Scientist: The target is a bacterial ferritin-like domain-containing protein, with this sequence: MQDALALLIRQLRGAYSGELAAGHAYRGHWRSVRDAAERERIRSIEGEEWHHRKLVGELLAQVGAKPSRVREAIFFVIGKTIAALCHVGGRFVPMYGAGKLERHNIVEYEDAAQYAARCGHDEMIECLLTMAETEWEHEQYFRERVGGHPLLRVFRLWDPPPPKETIRAKKRAA

The starting design is a 73-residue minibinder: QEEEEEDLKELLKIAKKMLKIVKEVRKAIKKYMKKNGSSNSRRARKVLKKLKAMIYFFGVMIKFVEKEIEKQQ

Folding the sequences together gives this model.
Amino acid sequence: MQDALALLIRQLRGAYSGELAAGHAYRGHWRSVRDAAERERIRSIEGEEWHHRKLVGELLAQVGAKPSRVREAIFFVIGKTIAALCHVGGRFVPMYGAGKLERHNIVEYEDAAQYAARCGHDEMIECLLTMAETEWEHEQYFRERVGGHPLLRVFRLWDPPPPKETIRAKKRAA
Amino acid sequence: QEEEEEDLKELLKIAKKMLKIVKEVRKAIKKYMKKNGSSNSRRARKVLKKLKAMIYFFGVMIKFVEKEIEKQQ
Repeated sequence: MQDALALLIRQLRGAYSGELAAGHAYRGHWRSVRDAAERERIRSIEGEEWHHRKLVGELLAQVGAKPSRVREAIFFVIGKTIAALCHVGGRFVPMYGAGKLERHNIVEYEDAAQYAARCGHDEMIECLLTMAETEWEHEQYFRERVGGHPLLRVFRLWDPPPPKETIRAKKRAA
Repeated sequence: QEEEEEDLKELLKIAKKMLKIVKEVRKAIKKYMKKNGSSNSRRARKVLKKLKAMIYFFGVMIKFVEKEIEKQQ
């Protein structure tokens, strides 16, 4: 049985580096988008990911943990790579990839909240669930952006998350 | 110590998977540019240059992580 605090720290380290990759990826993404409304929305999403990284960093510091330097280096390169690929992937591929990634991020923040509850860090739960809700809204945006696209015959549409309300209704139950 | 090794092995898998993907994508872009006569596209050339650099960095990081795993054994 793995220590709940160790699980929380691992989850936060993953999120911290994942947000680094996401921030750089979204920066490349909105710079590749021609539609003004889409570009503005994706630019705002980049800003929200940098804010999430700041918050996760504060949570790590609160438990006396530090980011993984190796993970940071690797995810920085991943983020820059995705940013570059946004400029040759057309409109569909970056939107599709962003939606799949956001779907994953909802679960990561929900899991972090569960670990926080299990190890007695209830004060973190509101922050983590708010971030999960924000990622849920991001996922909905990208799901809408790819809806009905012919390429969905080749790229399988990822499984949707439960309704947004379930994020808080489940509470941080173990 | 054992958790650190498991984390390093996970990161190695991620880096190797990304390296494989980037190599395939770069190859595909080069093939498309030759076939369609768009080899002089400024945007595509910038992306190819960045992908070449990313391949190098993933390679360096993979070697570094492999060495760190060896130290733990």

How does it sit?

Colleague: Every structure and outcome here is computed, with no measured affinity behind it. Two binder helices lie against a helical, mostly hydrophobic target surface. On the first, D7 and E10 form salt bridges with target R10 and R71, while L11, I14, M18, V25 and I29 follow the target from V70 to V88. On the second, M54, F57, F58 and M61 gather around target V77, and R43, V47, K50 and L51 cover the stretch from A84 to V88.

Scientist: What does E3Y/Q72L do?

Colleague: It is predicted to bind better and becomes the baseline. Binder E3 only grazes target Q2, whereas Y3 rests against target A6. Position 72 has no lasting contact as either residue. The ring covering a small nonpolar side chain is a plausible reason, though the two mutations are not separated.

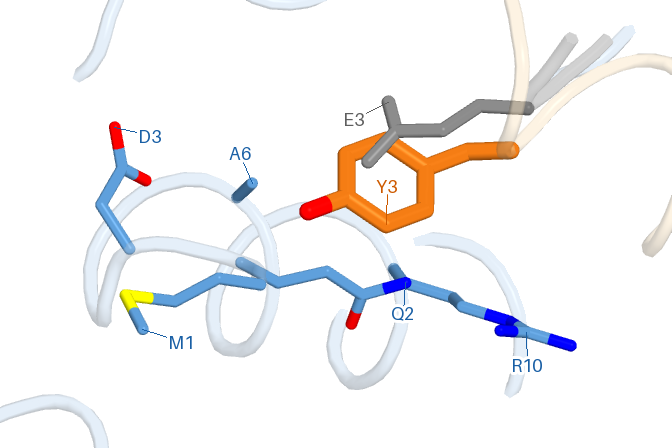
E3Y beside target Q2, A6 and R10, with the old side chain gray, the new one orange and target residues blue. These views use one predicted model apiece and draw its polar contacts as dashes; the text counts only contacts that most of the models share.

Scientist: And Y3W/E10Q on top of that?

Colleague: The modelled interaction gets weaker. The larger W3 leaves target A6 and only brushes target R10. Binder E10 bridges target R10 and R71 in the baseline, but neutral Q10 keeps just a hydrogen bond to R71. Binder I14 also loses target F75. Either the lost packing or the lost charge could be responsible.

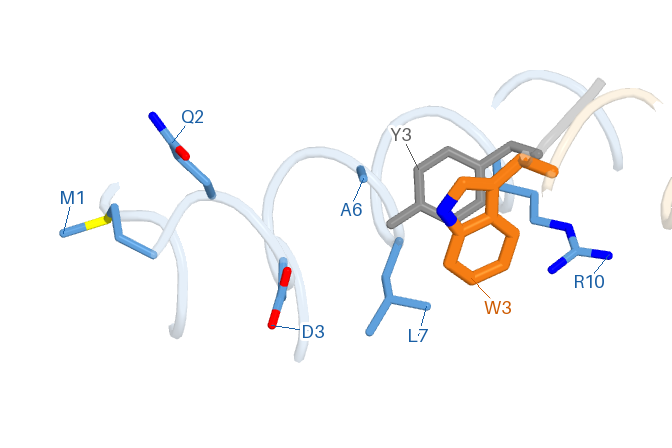
Y3W with target A6, L7 and R10.

Scientist: How does L11T/R43I fare?

Colleague: It comes out far behind in the prediction. Binder L11 fits against target V70, R71 and I74, while the smaller, more polar threonine reaches only I74. Position 43 hardly meets target H87 before or after, so I suspect the loss of leucine.

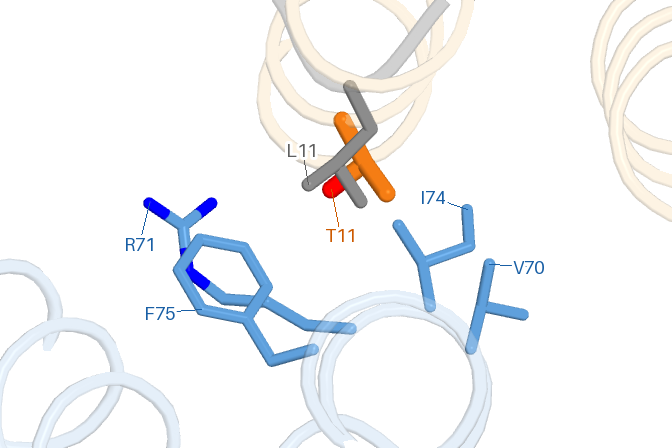
L11T with target V70, R71, I74 and F75.

Scientist: What about M18I/F58L?

Colleague: The modelled interface deteriorates sharply. Binder position 18 stays on target I78. The F58 ring spans target V77 and I78, but L58 holds only V77, and binder M61 loses V77 too. Leucine may be too small to fill that space.

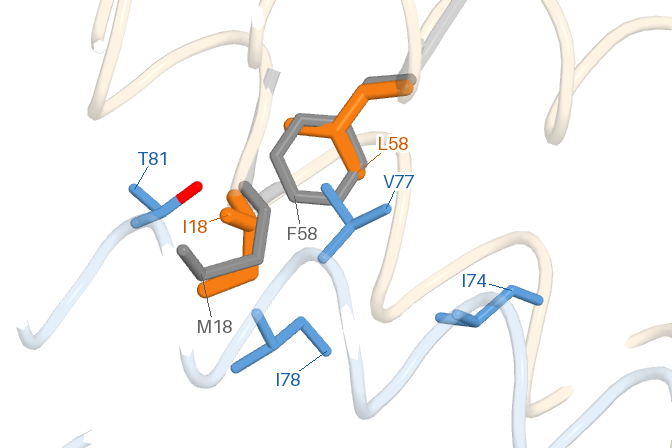
F58L and M18I with target I74, V77, I78 and T81.

Scientist: Suppose the variant is D7W/F58L.

Colleague: It ranks far worse. No reliable binding arrangement emerges, so its contacts can't be read. It gives up both the binder acid that pairs with target R10 and the ring on target V77 and I78, and either might matter.

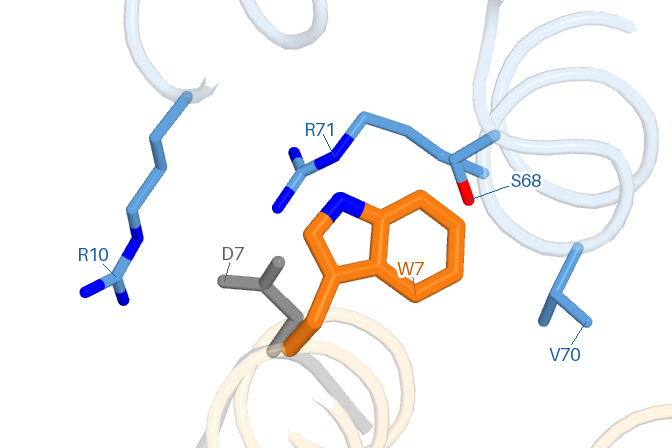
D7W, with the variant laid onto the baseline's pose, near target R10, V70 and R71.

Scientist: And E6K/F58I?

Colleague: That is predicted to bind much worse. Binder E6 has a salt bridge with target R10, while K6 finds no stable partner. I58 merely skims target V77 and T81, and binder I14, K50 and L51 lose target F75, A84 and L85, respectively. Such scattered losses suggest that the helices sit less snugly.

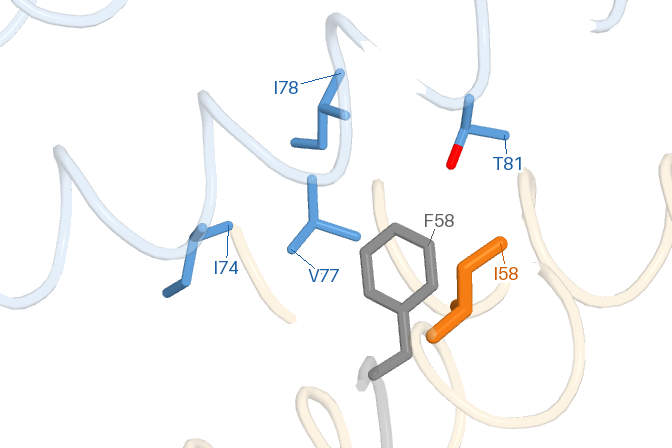
F58I with target I74, V77, I78 and T81.

Scientist: What happens with V22L/M54W?

Colleague: It ranks worse. Binder position 22 stays at the fringe of target T81. W54 keeps methionine's contacts with target V77 and T81 and adds K80 and A84, while binder F57 gains target A73 and I74. However, binder K50, L51 and M61 lose target A84, L85 and A73. The bulky indole may win its contacts by displacing its neighbors.

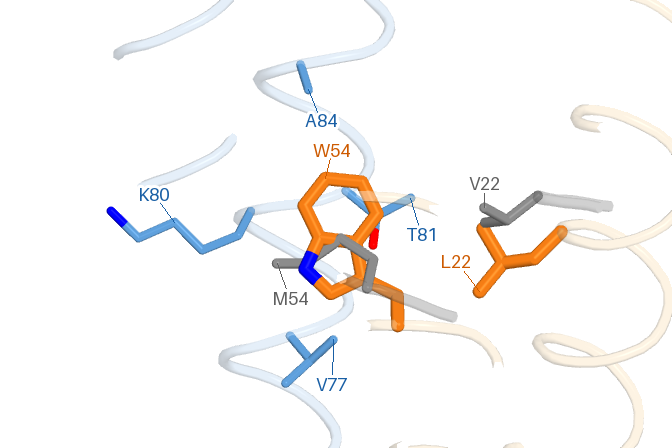
M54W and V22L with target V77, K80, T81 and A84.

Scientist: Where does R43Y/F58L land?

Colleague: Far behind the baseline in the prediction. Y43 turns a glancing contact with target H87 into packing and hydrogen bonds to its side chain and backbone, and binder M18 gains target I82. But L58 again misses target I78, and binder E10, L11 and I14 lose target R10, V70 and F75. The local gains apparently can't offset those losses.

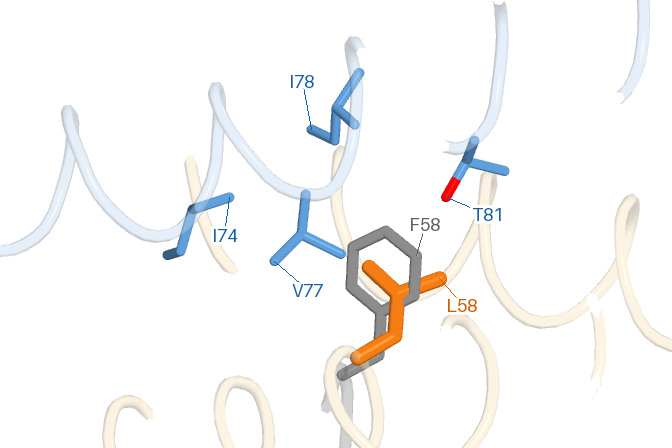
F58L with target I74, V77, I78 and T81.

Scientist: And Y3F/F58L?

Colleague: The modelled interaction gets much weaker. Binder F3 sits on target A6 just as tyrosine does, so the visible difference is L58 letting go of target I78. With such a mild accompanying mutation, this points toward a need for F58, without strictly isolating it.

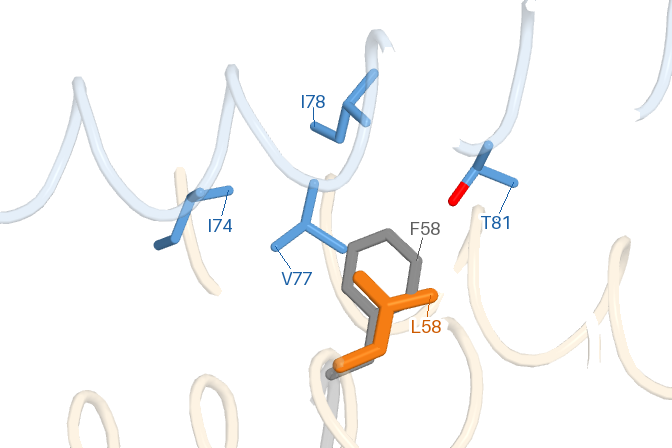
F58L with target I74, V77, I78 and T81.

Scientist: What comes of Y3I/M61L?

Colleague: It ranks about the same, so the baseline stays. Binder I3 loses target A6 and barely reaches target R10. L61 keeps target A73 and I74 but drops V77. Those contacts seem dispensable here, which cautions against crediting the earlier gain to tyrosine on A6.

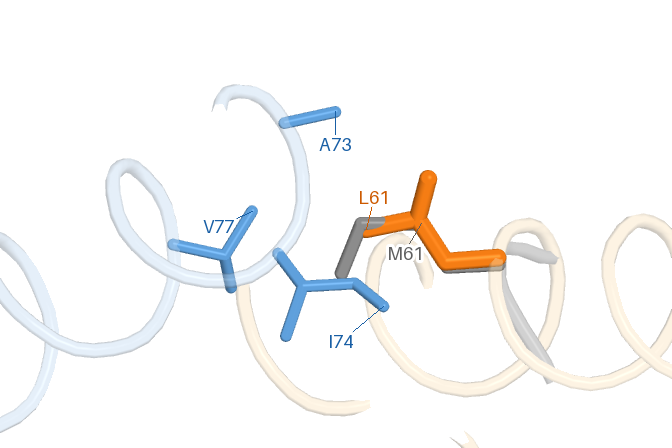
M61L with target A73, I74 and V77.

Scientist: How about E10R/K50L?

Colleague: It is predicted to bind far worse. Binder position 50 lies against target A84 either way. At binder position 10, salt bridges to two arginines give way to a positive charge close to the target's own R10. Lost attraction and added repulsion are the likely causes.

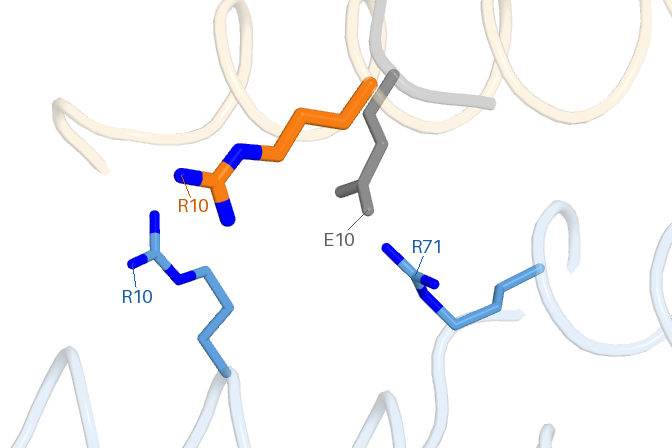
E10R with target R10 and R71.

Scientist: What does E6I/F57L give?

Colleague: The modelled interface improves, and this becomes the baseline, with Y3 and L72 retained. Binder I6 gives up the salt bridge to target R10 and scarcely touches it, while L57 sits on target V77 as phenylalanine does. The contacts don't explain the gain, but neither that bridge nor that ring appears essential.

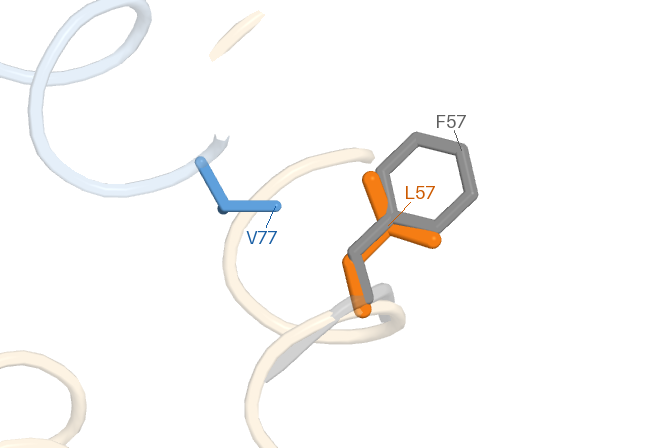
F57L with target V77.

Scientist: From there, what about E10S/L11I?

Colleague: It ranks much worse. Binder S10 loses glutamate's salt bridge and only grazes target R71. In this baseline, binder L11 reaches target V70, R71, I74 and F75, but I11 misses F75, as does binder I14. Binder D7 picks up a bridge to R71 while losing its packing against target R10, which seems a poor substitute.

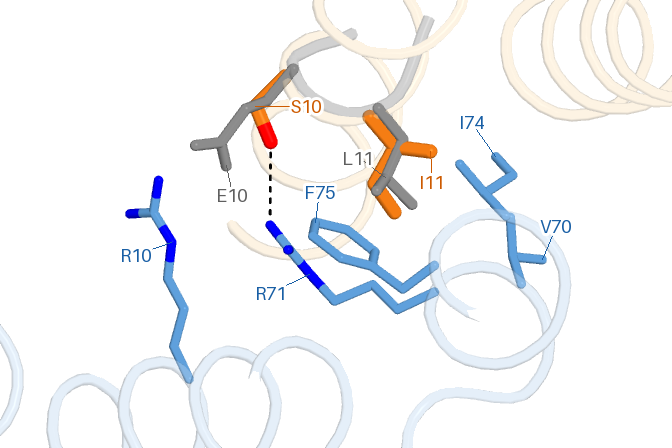
L11I and E10S with target R10, V70, R71, I74 and F75.

Scientist: And K9Q/E10S?

Colleague: The modelled interaction gets weaker. Binder position 9 has no persistent contact as either residue, so the lost bridge from E10 to target R71 is the likelier cause. The drop is smaller than with E10S/L11I, suggesting that isoleucine's different branching carries a cost of its own.

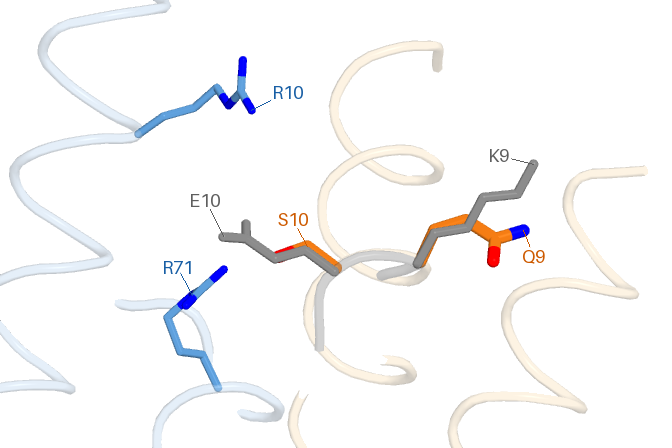
E10S and K9Q with target R10 and R71.

Scientist: How does I14S/F58Y do?

Colleague: It comes out far behind in the prediction. Binder S14 no longer holds target F75. Y58 keeps target V77 but trades I78 for packing and a hydrogen bond with T81. Binder L8 and V65 gain target V70 and I74, while Y3, V47 and K50 lose target A6, V88 and A84. The binder may be shifting, and either mutation could drive that.

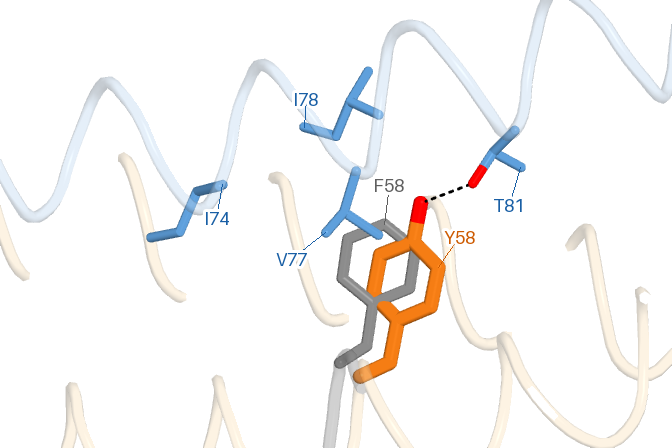
F58Y with target I74, V77, I78 and T81.

Scientist: Which design is best overall?

Colleague: The one carrying E3Y/E6I/F57L/Q72L. It is predicted to bind far better than the start, with a confidently modelled interface. Its sequence is: QEYEEIDLKELLKIAKKMLKIVKEVRKAIKKYMKKNGSSNSRRARKVLKKLKAMIYLFGVMIKFVEKEIEKLQ

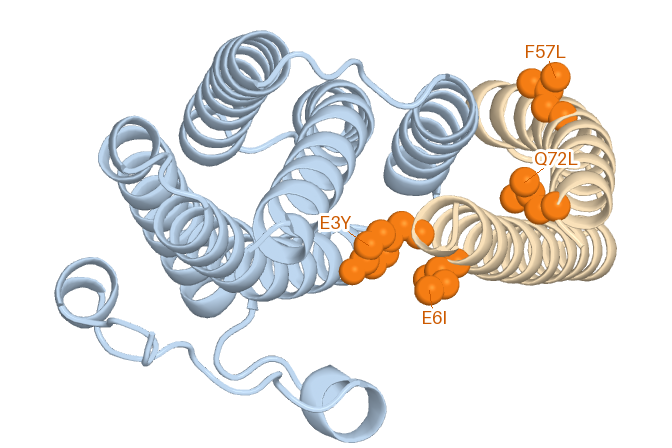
The whole final complex, with the target pale blue, the binder pale orange and side chains that differ from the start as orange spheres.

Scientist: So what does this target want from a binder?

Colleague: The predictions favor a closely fitted hydrophobic face with acids beside the target's arginines. Mutations come in pairs, so each preference is an inference. The most consistent is phenylalanine at binder position 58, across target V77 and I78: every variant with leucine, isoleucine or tyrosine there loses heavily. Leucine is favored at 11, against target V70, R71, I74 and F75, and glutamate at 10, paired with R71. The best design also keeps D7 on target R10, I14 on F75, M18 on I78 and M54 on V77 and T81.

There is more freedom at binder positions 3, 6, 57 and 61, where aliphatic side chains are tolerated. The predictions argue against removing or reversing the charge at 10, putting β-branched residues at 11, and adding bulk or hydrogen bonds at the expense of the surrounding packing.